The starting design is a nanobody against the purine-binding chemotaxis protein CheW from Oryzihumus.

Target sequence: MNGTRQLSSFTVDDGLFGLDVEHVQEVIRTPRITPVPLAPPAVLGLANLRGQVVTVLDLRTRLGLEPRPGPGAVTVVVRHEGEVVGLVADAPGDVFEVDEDQQDPPPEALTGPPADLISGTCRLPDRLLLVLDVEQAVRVTAPA

Starting binder: EVQLVESGGGLVQAGGSLRLSCVASGITIKEDLMAWYRQPPGNERDWVATIYGWFTSYADSVKGRFTVSRDNAKNTLYLQMNSLEPEDTATYYCWDYLRRIWGQGTLVTVSS

Co-folded model of the target and the binder:
Amino acid sequence: MNGTRQLSSFTVDDGLFGLDVEHVQEVIRTPRITPVPLAPPAVLGLANLRGQVVTVLDLRTRLGLEPRPGPGAVTVVVRHEGEVVGLVADAPGDVFEVDEDQQDPPPEALTGPPADLISGTCRLPDRLLLVLDVEQAVRVTAPA
Amino acid sequence: EVQLVESGGGLVQAGGSLRLSCVASGITIKEDLMAWYRQPPGNERDWVATIYGWFTSYADSVKGRFTVSRDNAKNTLYLQMNSLEPEDTATYYCWDYLRRIWGQGTLVTVSS
């Protein structure tokens, strides 16, 4: 059990993504978001989470997917190196416990905006989970 | 039995187009990481294109000319190849990253 990696998962479109649970503070229904004028495209705005103002990013846009109306239904609240950022995704997934033999480096064939955010893959029994690079995923500005 | 079967290859003139298909049986490939590779005569397999969900990526040599797509209802992966060049001559294979299986390949020959 604790000799394995635990991943909190969520979906964007039909893709399954995950972050180490140690980086996930909570997964909540997407709160009311106050837009920020002139913010980068991936920034949906700000939300007040129990008195703390956090930046909320659209994970769909960070991954380079086509825009769609309205934010996704869930917000993954991520904590990394003293920063707290919300990542909006389409739906929550299960928590997966994975062994080292299920984990692979990012495929070299994965290029472009999604590749900038992916630190590895995990082979689950019936689908592939893409592991997000937490540092890249929480950046407020889109990569160049 | 789990199988990937490519089809749609053939002889085509430079500048022409082909659409390759990869039909999966015994598994459902919906939203899995799938890829097209090609093996030019006498060479190793090279990556061509990848699809995961609606995300796609392409080798530099085919960008703008090739398009990968997937039809989940037909359990089929496609590669649309336009503006074909003689250097695109190869046997094309589909690859299922989750299950690490190859198809048998379909030959594409582009004449000048």
């Amino acid at each position: 059990m604790n000799g394995t990696r635990q991943l909190s998962s969520f979906t964007v479109d039909d893709g399954l993504f995950g972050l180490d649970v140690e980086h996930v503070q909570e997964v909540i229904r997407t709160p009311r978001i106050t837009p920020v004028p002139l913010a980068p495209p991936a920034v949906l705005g700000l939300a007040n989470l129990r008195g703390q103002v956090v930046t909320v990013l659209d994970l769909r846009t960070r991954l380079g997917l086509e825009p769609r109306p309205g934010p996704g239904a869930v917000t993954v609240v991520v904590r990394h190196e003293g920063e707290v950022v919300g990542l909006v995704a389409d739906a929550p997934g299960d928590v997966f416990e994975v062994d080292e033999d299920q984990q692979d480096p990012p495929p070299e064939a994965l290029t472009g905006p999604p590749a900038d955010l992916i630190s590895g893959t995990c082979r689950l029994p019936d689908r592939l989970l893409l592991v997000l690079d937490v540092e890249q995923a929480v950046r407020v500005t889109a990569p160049a | 039995e789990v199988q990937l079967v490519e089809s749609g290859g053939g002889l085509v003139q430079a500048g022409g187009s082909l659409r390759l298909s990869c039909v999966a049986s015994g598994i459902t490939i919906k939203e899995d990481l799938m890829a097209w590779y090609r093996q030019p005569p006498g060479n190793e397999r090279d990556w061509v294109a990848t699809i995961y969900g609606w995300f796609t990526s392409y080798a530099d040599s085919v960008k703008g000319r090739f398009t990968v797509s997937r039809d989940n209802a037909k359990n089929t992966l496609y590669l649309q190849m336009n503006s074909l060049e003689p250097e695109d001559t190869a046997t094309y294979y589909c690859w299922d990253y989750l299950r690490r299986i190859w198809g048998q390949g379909t030959l594409v020959t582009v004449s000048s």

Residues are numbered sequentially along each chain, without an antibody scheme. The binder's CDR2 lies against nonpolar target residues including Leu65, Leu110 and Leu130. CDR1 approaches target Asp14, CDR3 reaches target Asp104 and Arg123, and both loops touch target Pro107 and Leu128. All structures and binding effects here are computed rather than measured, so they may be mistaken.

## Variant 1: Y58Q

Q: Binder Tyr58, in CDR2, only grazes target Thr111. With Y58Q, is binding tightened or loosened?

A: Seemingly neither, according to the prediction. Gln58 makes no lasting target contact, suggesting that the ring contributes little here. The starting design remains the running best.

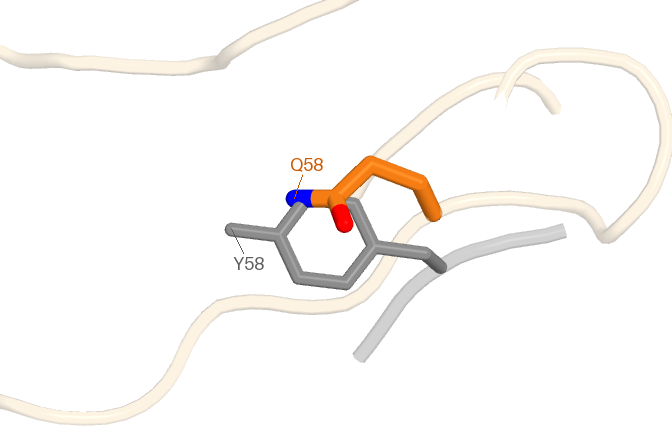
Y58Q, with the old side chain gray and the new one orange; target residues, blue in close-ups, are too distant to appear here. Each close-up shows one of several predicted models, with close polar atoms joined by dashes; the text counts only contacts that most of the models share.

## Variant 2: R99I

Q: Binder Arg99, in CDR3, brushes target Asp126. How does R99I affect the thermodynamic favourability of binding?

A: It is predicted to be essentially unaffected, and the substitution is not kept. Ile99 has no consistent partner, although binder Phe55 now touches target Thr111 and binder Arg100 touches target Arg123. Position 99 appears peripheral in this design.

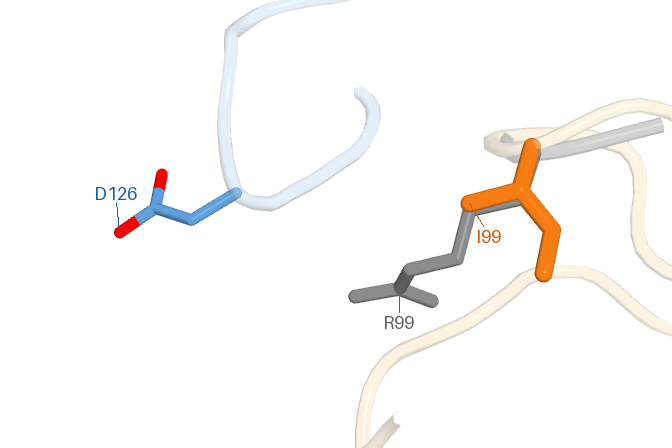
R99I beside target Asp126.

## Variant 3: F55Q

Q: Binder Phe55, in CDR2, rests against target Leu110 and Pro114. Does the F55Q variant outperform the running best at binding?

A: No, it is predicted to underperform by a wide margin and is dropped. Its placement on the target is uncertain. A polar amide is probably a poor replacement for a ring among these nonpolar side chains.

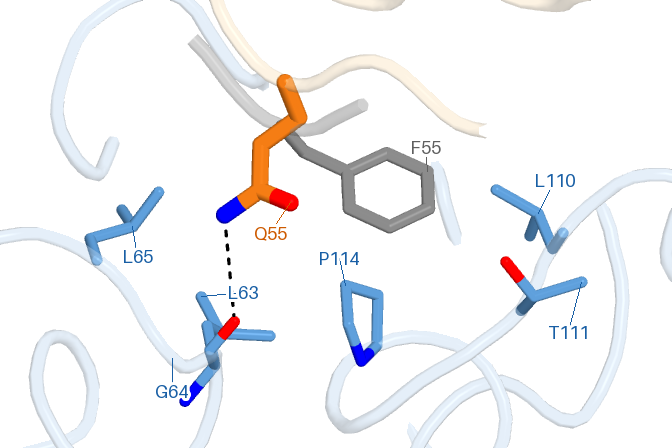
F55Q among target Leu63, Leu65, Leu110 and Pro114.

## Variant 4: Y97V

Q: Binder Tyr97, in CDR3, lies against target Pro107 and Leu128. Is the Y97V variant going to bind better or worse?

A: Far worse, by prediction, so Tyr97 stays. No reliable bound arrangement emerges. Valine is hydrophobic, but it is probably too short to cover the surface that the ring spans.

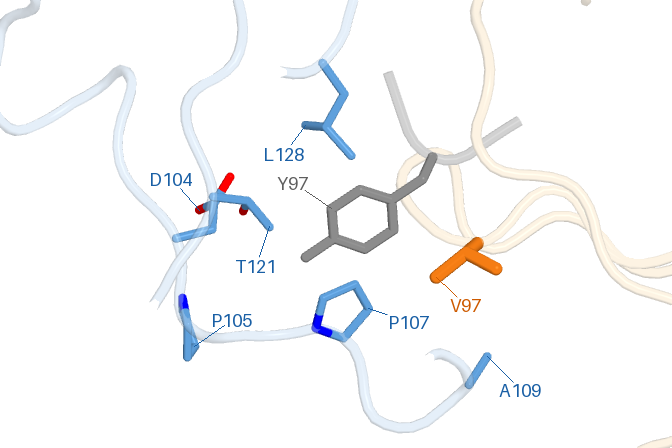
Y97V near target Asp104, Pro107, Thr121 and Leu128.

## Variant 5: E31L

Q: Binder Glu31, in CDR1, touches target Asp14, bringing negative charges together. With E31L, is binding tightened or loosened?

A: Neither, by the look of the prediction, and the running best stands. Leu31 leans on target Arg127 instead. Removing the like charge is apparently not enough to help.

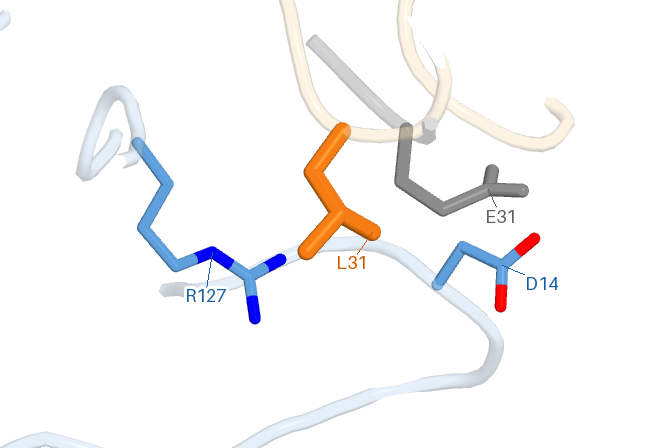
E31L with target Asp14 and Arg127.

## Variant 6: Y97D

Q: Binder Tyr97 still covers target Pro107 and Leu128. How is the favourability of binding affected by Y97D?

A: It is predicted to go down, so the substitution is discarded. The binder cannot be placed with confidence. Like valine, aspartate lacks the broad ring, and its charge is probably costly to bury on this nonpolar patch.

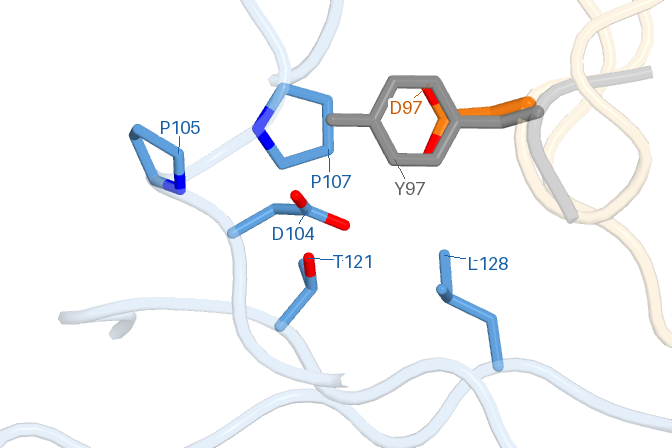
Y97D near target Asp104, Pro107, Thr121 and Leu128.

## Variant 7: E31Y

Q: Binder Glu31 still sits against the like-charged target Asp14. Does the E31Y variant outperform the running best at binding?

A: Yes, it is predicted to do so by a large margin, and it becomes the running best. Tyr31 lies against target Arg127, and its backbone hydrogen-bonds to that of target Leu128, in a strand. Binder Lys30 gains contact and a salt bridge with target Asp14, while binder Tyr52 settles against target Leu128. Since leucine also removes the charge without benefit, the flat ring probably matters, perhaps by seating the loop where these other contacts can form.

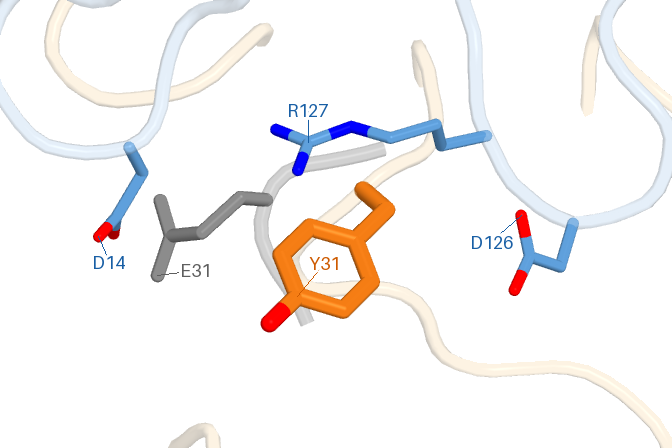
E31Y with target Asp14, Asp126 and Arg127.

## Variant 8: L33F

Q: Binder Leu33, in CDR1, nestles against target Pro107 and Leu128. Is the L33F variant going to bind better or worse?

A: Much worse, the prediction says, and Leu33 stays. Phe33 keeps both partners and adds target Leu110, while binder Tyr31 picks up target Asp14. However, target Leu128 loses its backbone bond to binder Tyr31 and its packing with binder Tyr52, and binder Tyr97 loses a hydrogen bond to target Thr121. The bulkier side chain may wedge its neighbours out of position.

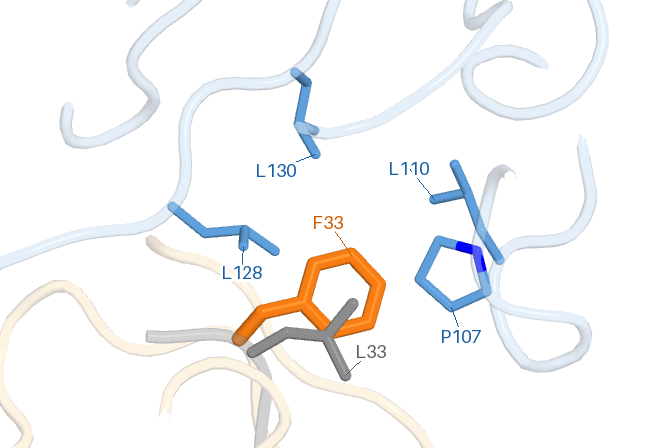
L33F among target Pro107, Leu110, Leu128 and Leu130.

## Variant 9: G53K

Q: Binder Gly53, in CDR2, scarcely reaches target Asp14. With G53K, is binding tightened or loosened?

A: Greatly loosened, going by the prediction, so the substitution is dropped. No dependable picture of the complex results. Lysine beside aspartate might seem attractive, but its long side chain probably does not fit here.

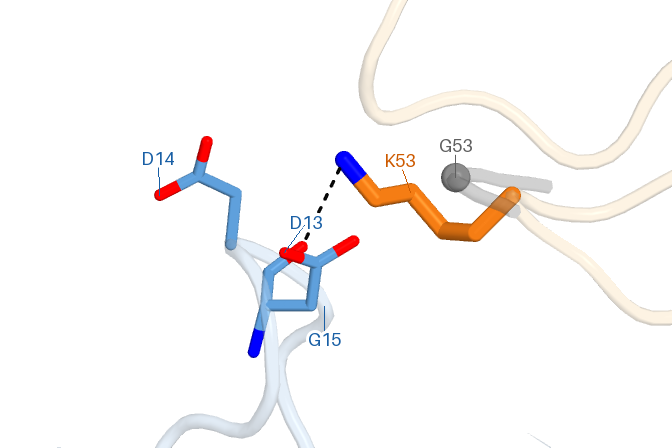
G53K beside target Asp13, Asp14 and Gly15.

## Variant 10: R99V

Q: In the running best, binder Arg99 hydrogen-bonds to the backbone of target Pro125. How does R99V affect the thermodynamic favourability of binding?

A: The computed favourability goes down, and Arg99 stays. Val99 finds no steady partner. Target Leu128 loses its backbone bond to binder Tyr31 and its packing with binder Tyr52, and binder Arg70 loses a salt bridge to target Asp14. Isoleucine is tolerated in the starting design, where Arg99 hardly engages, so the arginine may matter only once it makes its hydrogen bond.

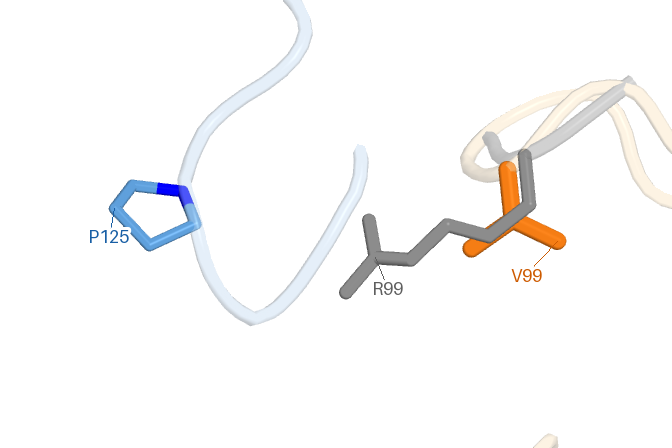
R99V beside target Pro125.

## Variant 11: Y52R

Q: Binder Tyr52, in CDR2, fits against target Gly15, Leu128 and Leu130 and hydrogen-bonds to the backbones of target Leu16 and Leu128. Does the Y52R variant outperform the running best at binding?

A: No, it is expected to underperform severely and is set aside. Its bound position is unresolved. Arginine can donate hydrogen bonds, but a flexible, charged chain probably cannot replace a ring lodged against leucines.

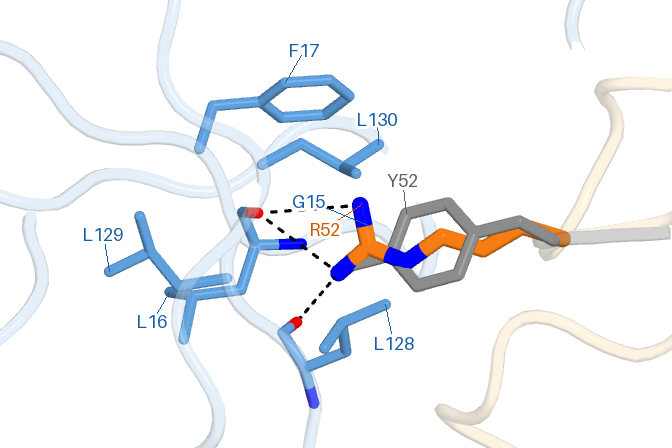
Y52R among target Gly15, Leu16, Leu128 and Leu130.

## Variant 12: Y52H

Q: Binder Tyr52 bridges the target strands carrying Leu16 and Leu128. Is the Y52H variant going to bind better or worse?

A: Far worse, as modelled, so Tyr52 stays. Again there is no trustworthy placement. Histidine is aromatic but shorter and more polar, suggesting that the site needs both tyrosine's nonpolar surface and the reach of its hydroxyl.

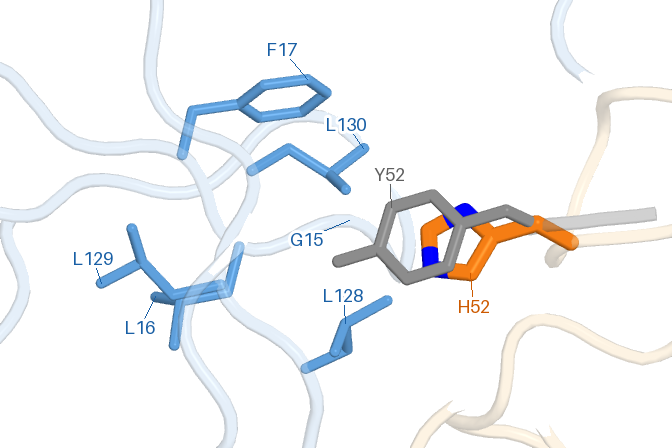
Y52H among target Gly15, Leu16, Leu128 and Leu130.

## Variant 13: Y31F

Q: Binder Tyr31 rests on target Arg127 and shares a backbone hydrogen bond with target Leu128. With Y31F, is binding tightened or loosened?

A: Seemingly neither, in the prediction, and the running best keeps Tyr31. Phe31 preserves both interactions, which suggests that the ring does the work and the hydroxyl is dispensable.

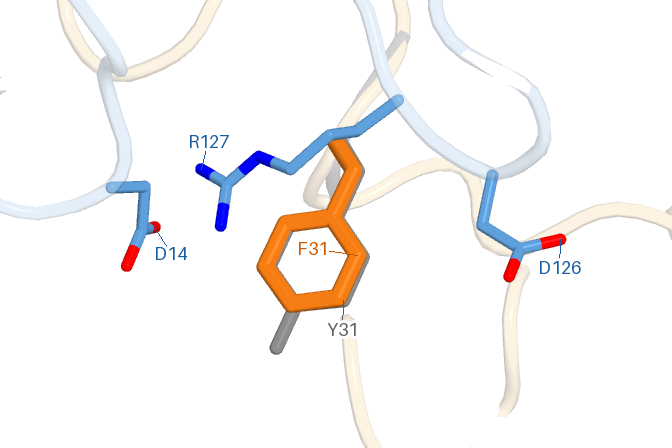
Y31F with target Asp14, Asp126 and Arg127.

## Variant 14: G53A

Q: Binder Gly53 makes only glancing contact with target Asp14. How is the favourability of binding affected by G53A?

A: It is predicted to go up, and G53A joins E31Y in the running best. Ala53 sits against target Asp14, binder Phe55 gains target Ile118, and binder Tyr97 shifts its packing from target Thr121 to Arg123. A methyl group probably fills a gap too small for lysine, and it may also stiffen the loop.

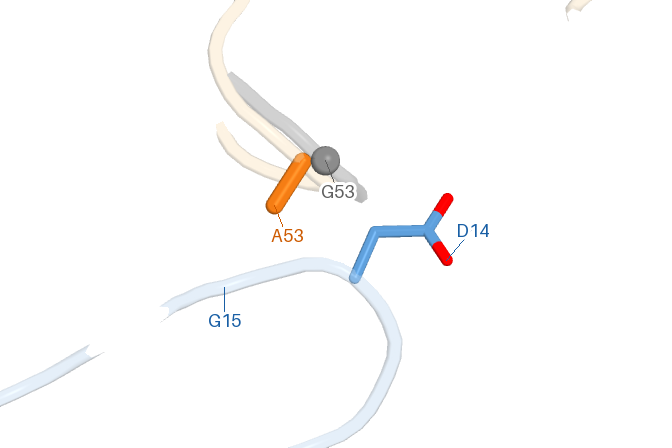
G53A beside target Asp14 and Gly15.

## Variant 15: K30T

Q: Binder Lys30, in CDR1, lies against target Asp14 and forms a salt bridge with it. Does the K30T variant outperform the running best at binding?

A: No, its predicted binding falls far short, and Lys30 stays. Thr30 only skims target Asp14. Also lost are binder Arg70's salt bridge to that aspartate, binder Tyr31's backbone bond to target Leu128, and binder Tyr97's contact with target Arg123. The long, positive lysine probably anchors a wider network that short, neutral threonine cannot hold.

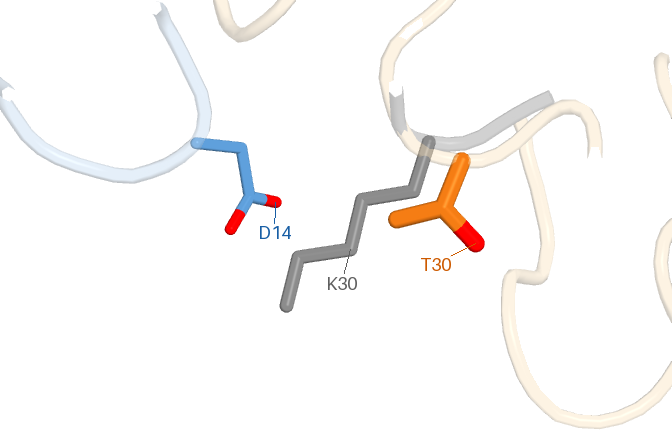
K30T beside target Asp14.

## Variant 16: Y31N

Q: Binder Tyr31 engages target Arg127 and the backbone of target Leu128. Is the Y31N variant going to bind better or worse?

A: It is predicted to bind much worse and is not kept. Asn31 still touches target Arg127, but the backbone bond disappears, as does binder Phe55's contact with target Ile118. Of the residues tried here, only tyrosine and phenylalanine support that bond, so an aromatic side chain seems to position the backbone.

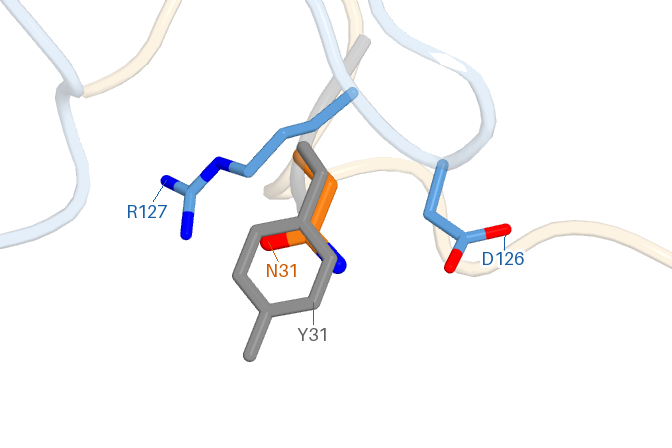
Y31N with target Asp126 and Arg127.

## Variant 17: F55M

Q: Binder Phe55 now contacts target Leu110, Pro114, Ile118 and Leu130. With F55M, is binding tightened or loosened?

A: Tightened, by the look of the prediction, so F55M is carried forward. Met55 retains only target Leu110 and Pro114, while binder Ser57 gains contact with target Leu110. The contacts alone do not explain the gain. Flexible methionine may fit more comfortably while, unlike glutamine, keeping the site nonpolar.

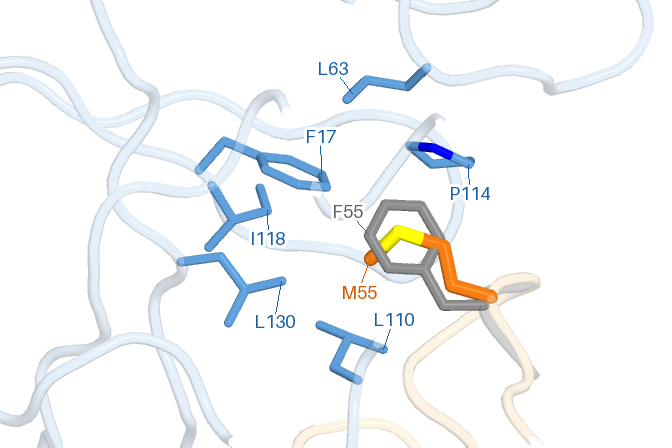
F55M among target Leu110, Pro114, Ile118 and Leu130.

## What this target wants

The best design overall carries E31Y, G53A and F55M, and it is predicted to bind far better than the start, with a confidently modelled interface.

Final binder: EVQLVESGGGLVQAGGSLRLSCVASGITIKYDLMAWYRQPPGNERDWVATIYAWMTSYADSVKGRFTVSRDNAKNTLYLQMNSLEPEDTATYYCWDYLRRIWGQGTLVTVSS

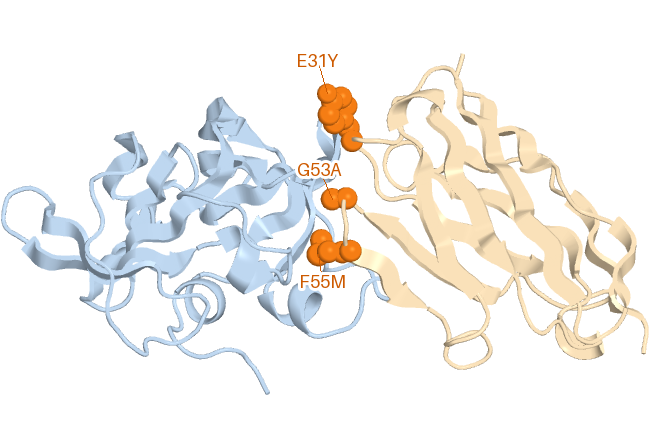
The final complex, with the target pale blue, the binder pale orange and the side chains from E31Y, G53A and F55M as orange spheres.

The predictions favor a binder that surrounds target Leu128. That means tyrosine at binder position 52 to combine packing with hydrogen bonds to the target backbone, Tyr97 and Leu33 to cover target Pro107 as well, and tyrosine or phenylalanine at binder position 31 to lie on target Arg127.

Around target Asp14, they favor positive charge from binder Lys30, accompanied by framework Arg70, and a small alanine at binder position 53. Against target Leu110 and Pro114, they favor a nonpolar residue at binder position 55, with methionine ahead of phenylalanine. Binder Arg99 appears worth keeping once it reaches target Pro125, whereas binder position 58 tolerates glutamine. Binder Trp54, Leu98 and Arg100 also line the modelled interface, but no variant tests them.

In the binder, the predictions argue against extra bulk at position 33, a long charged side chain at 53, a polar amide at 31 or 55, and giving up Lys30, Tyr52 or Tyr97.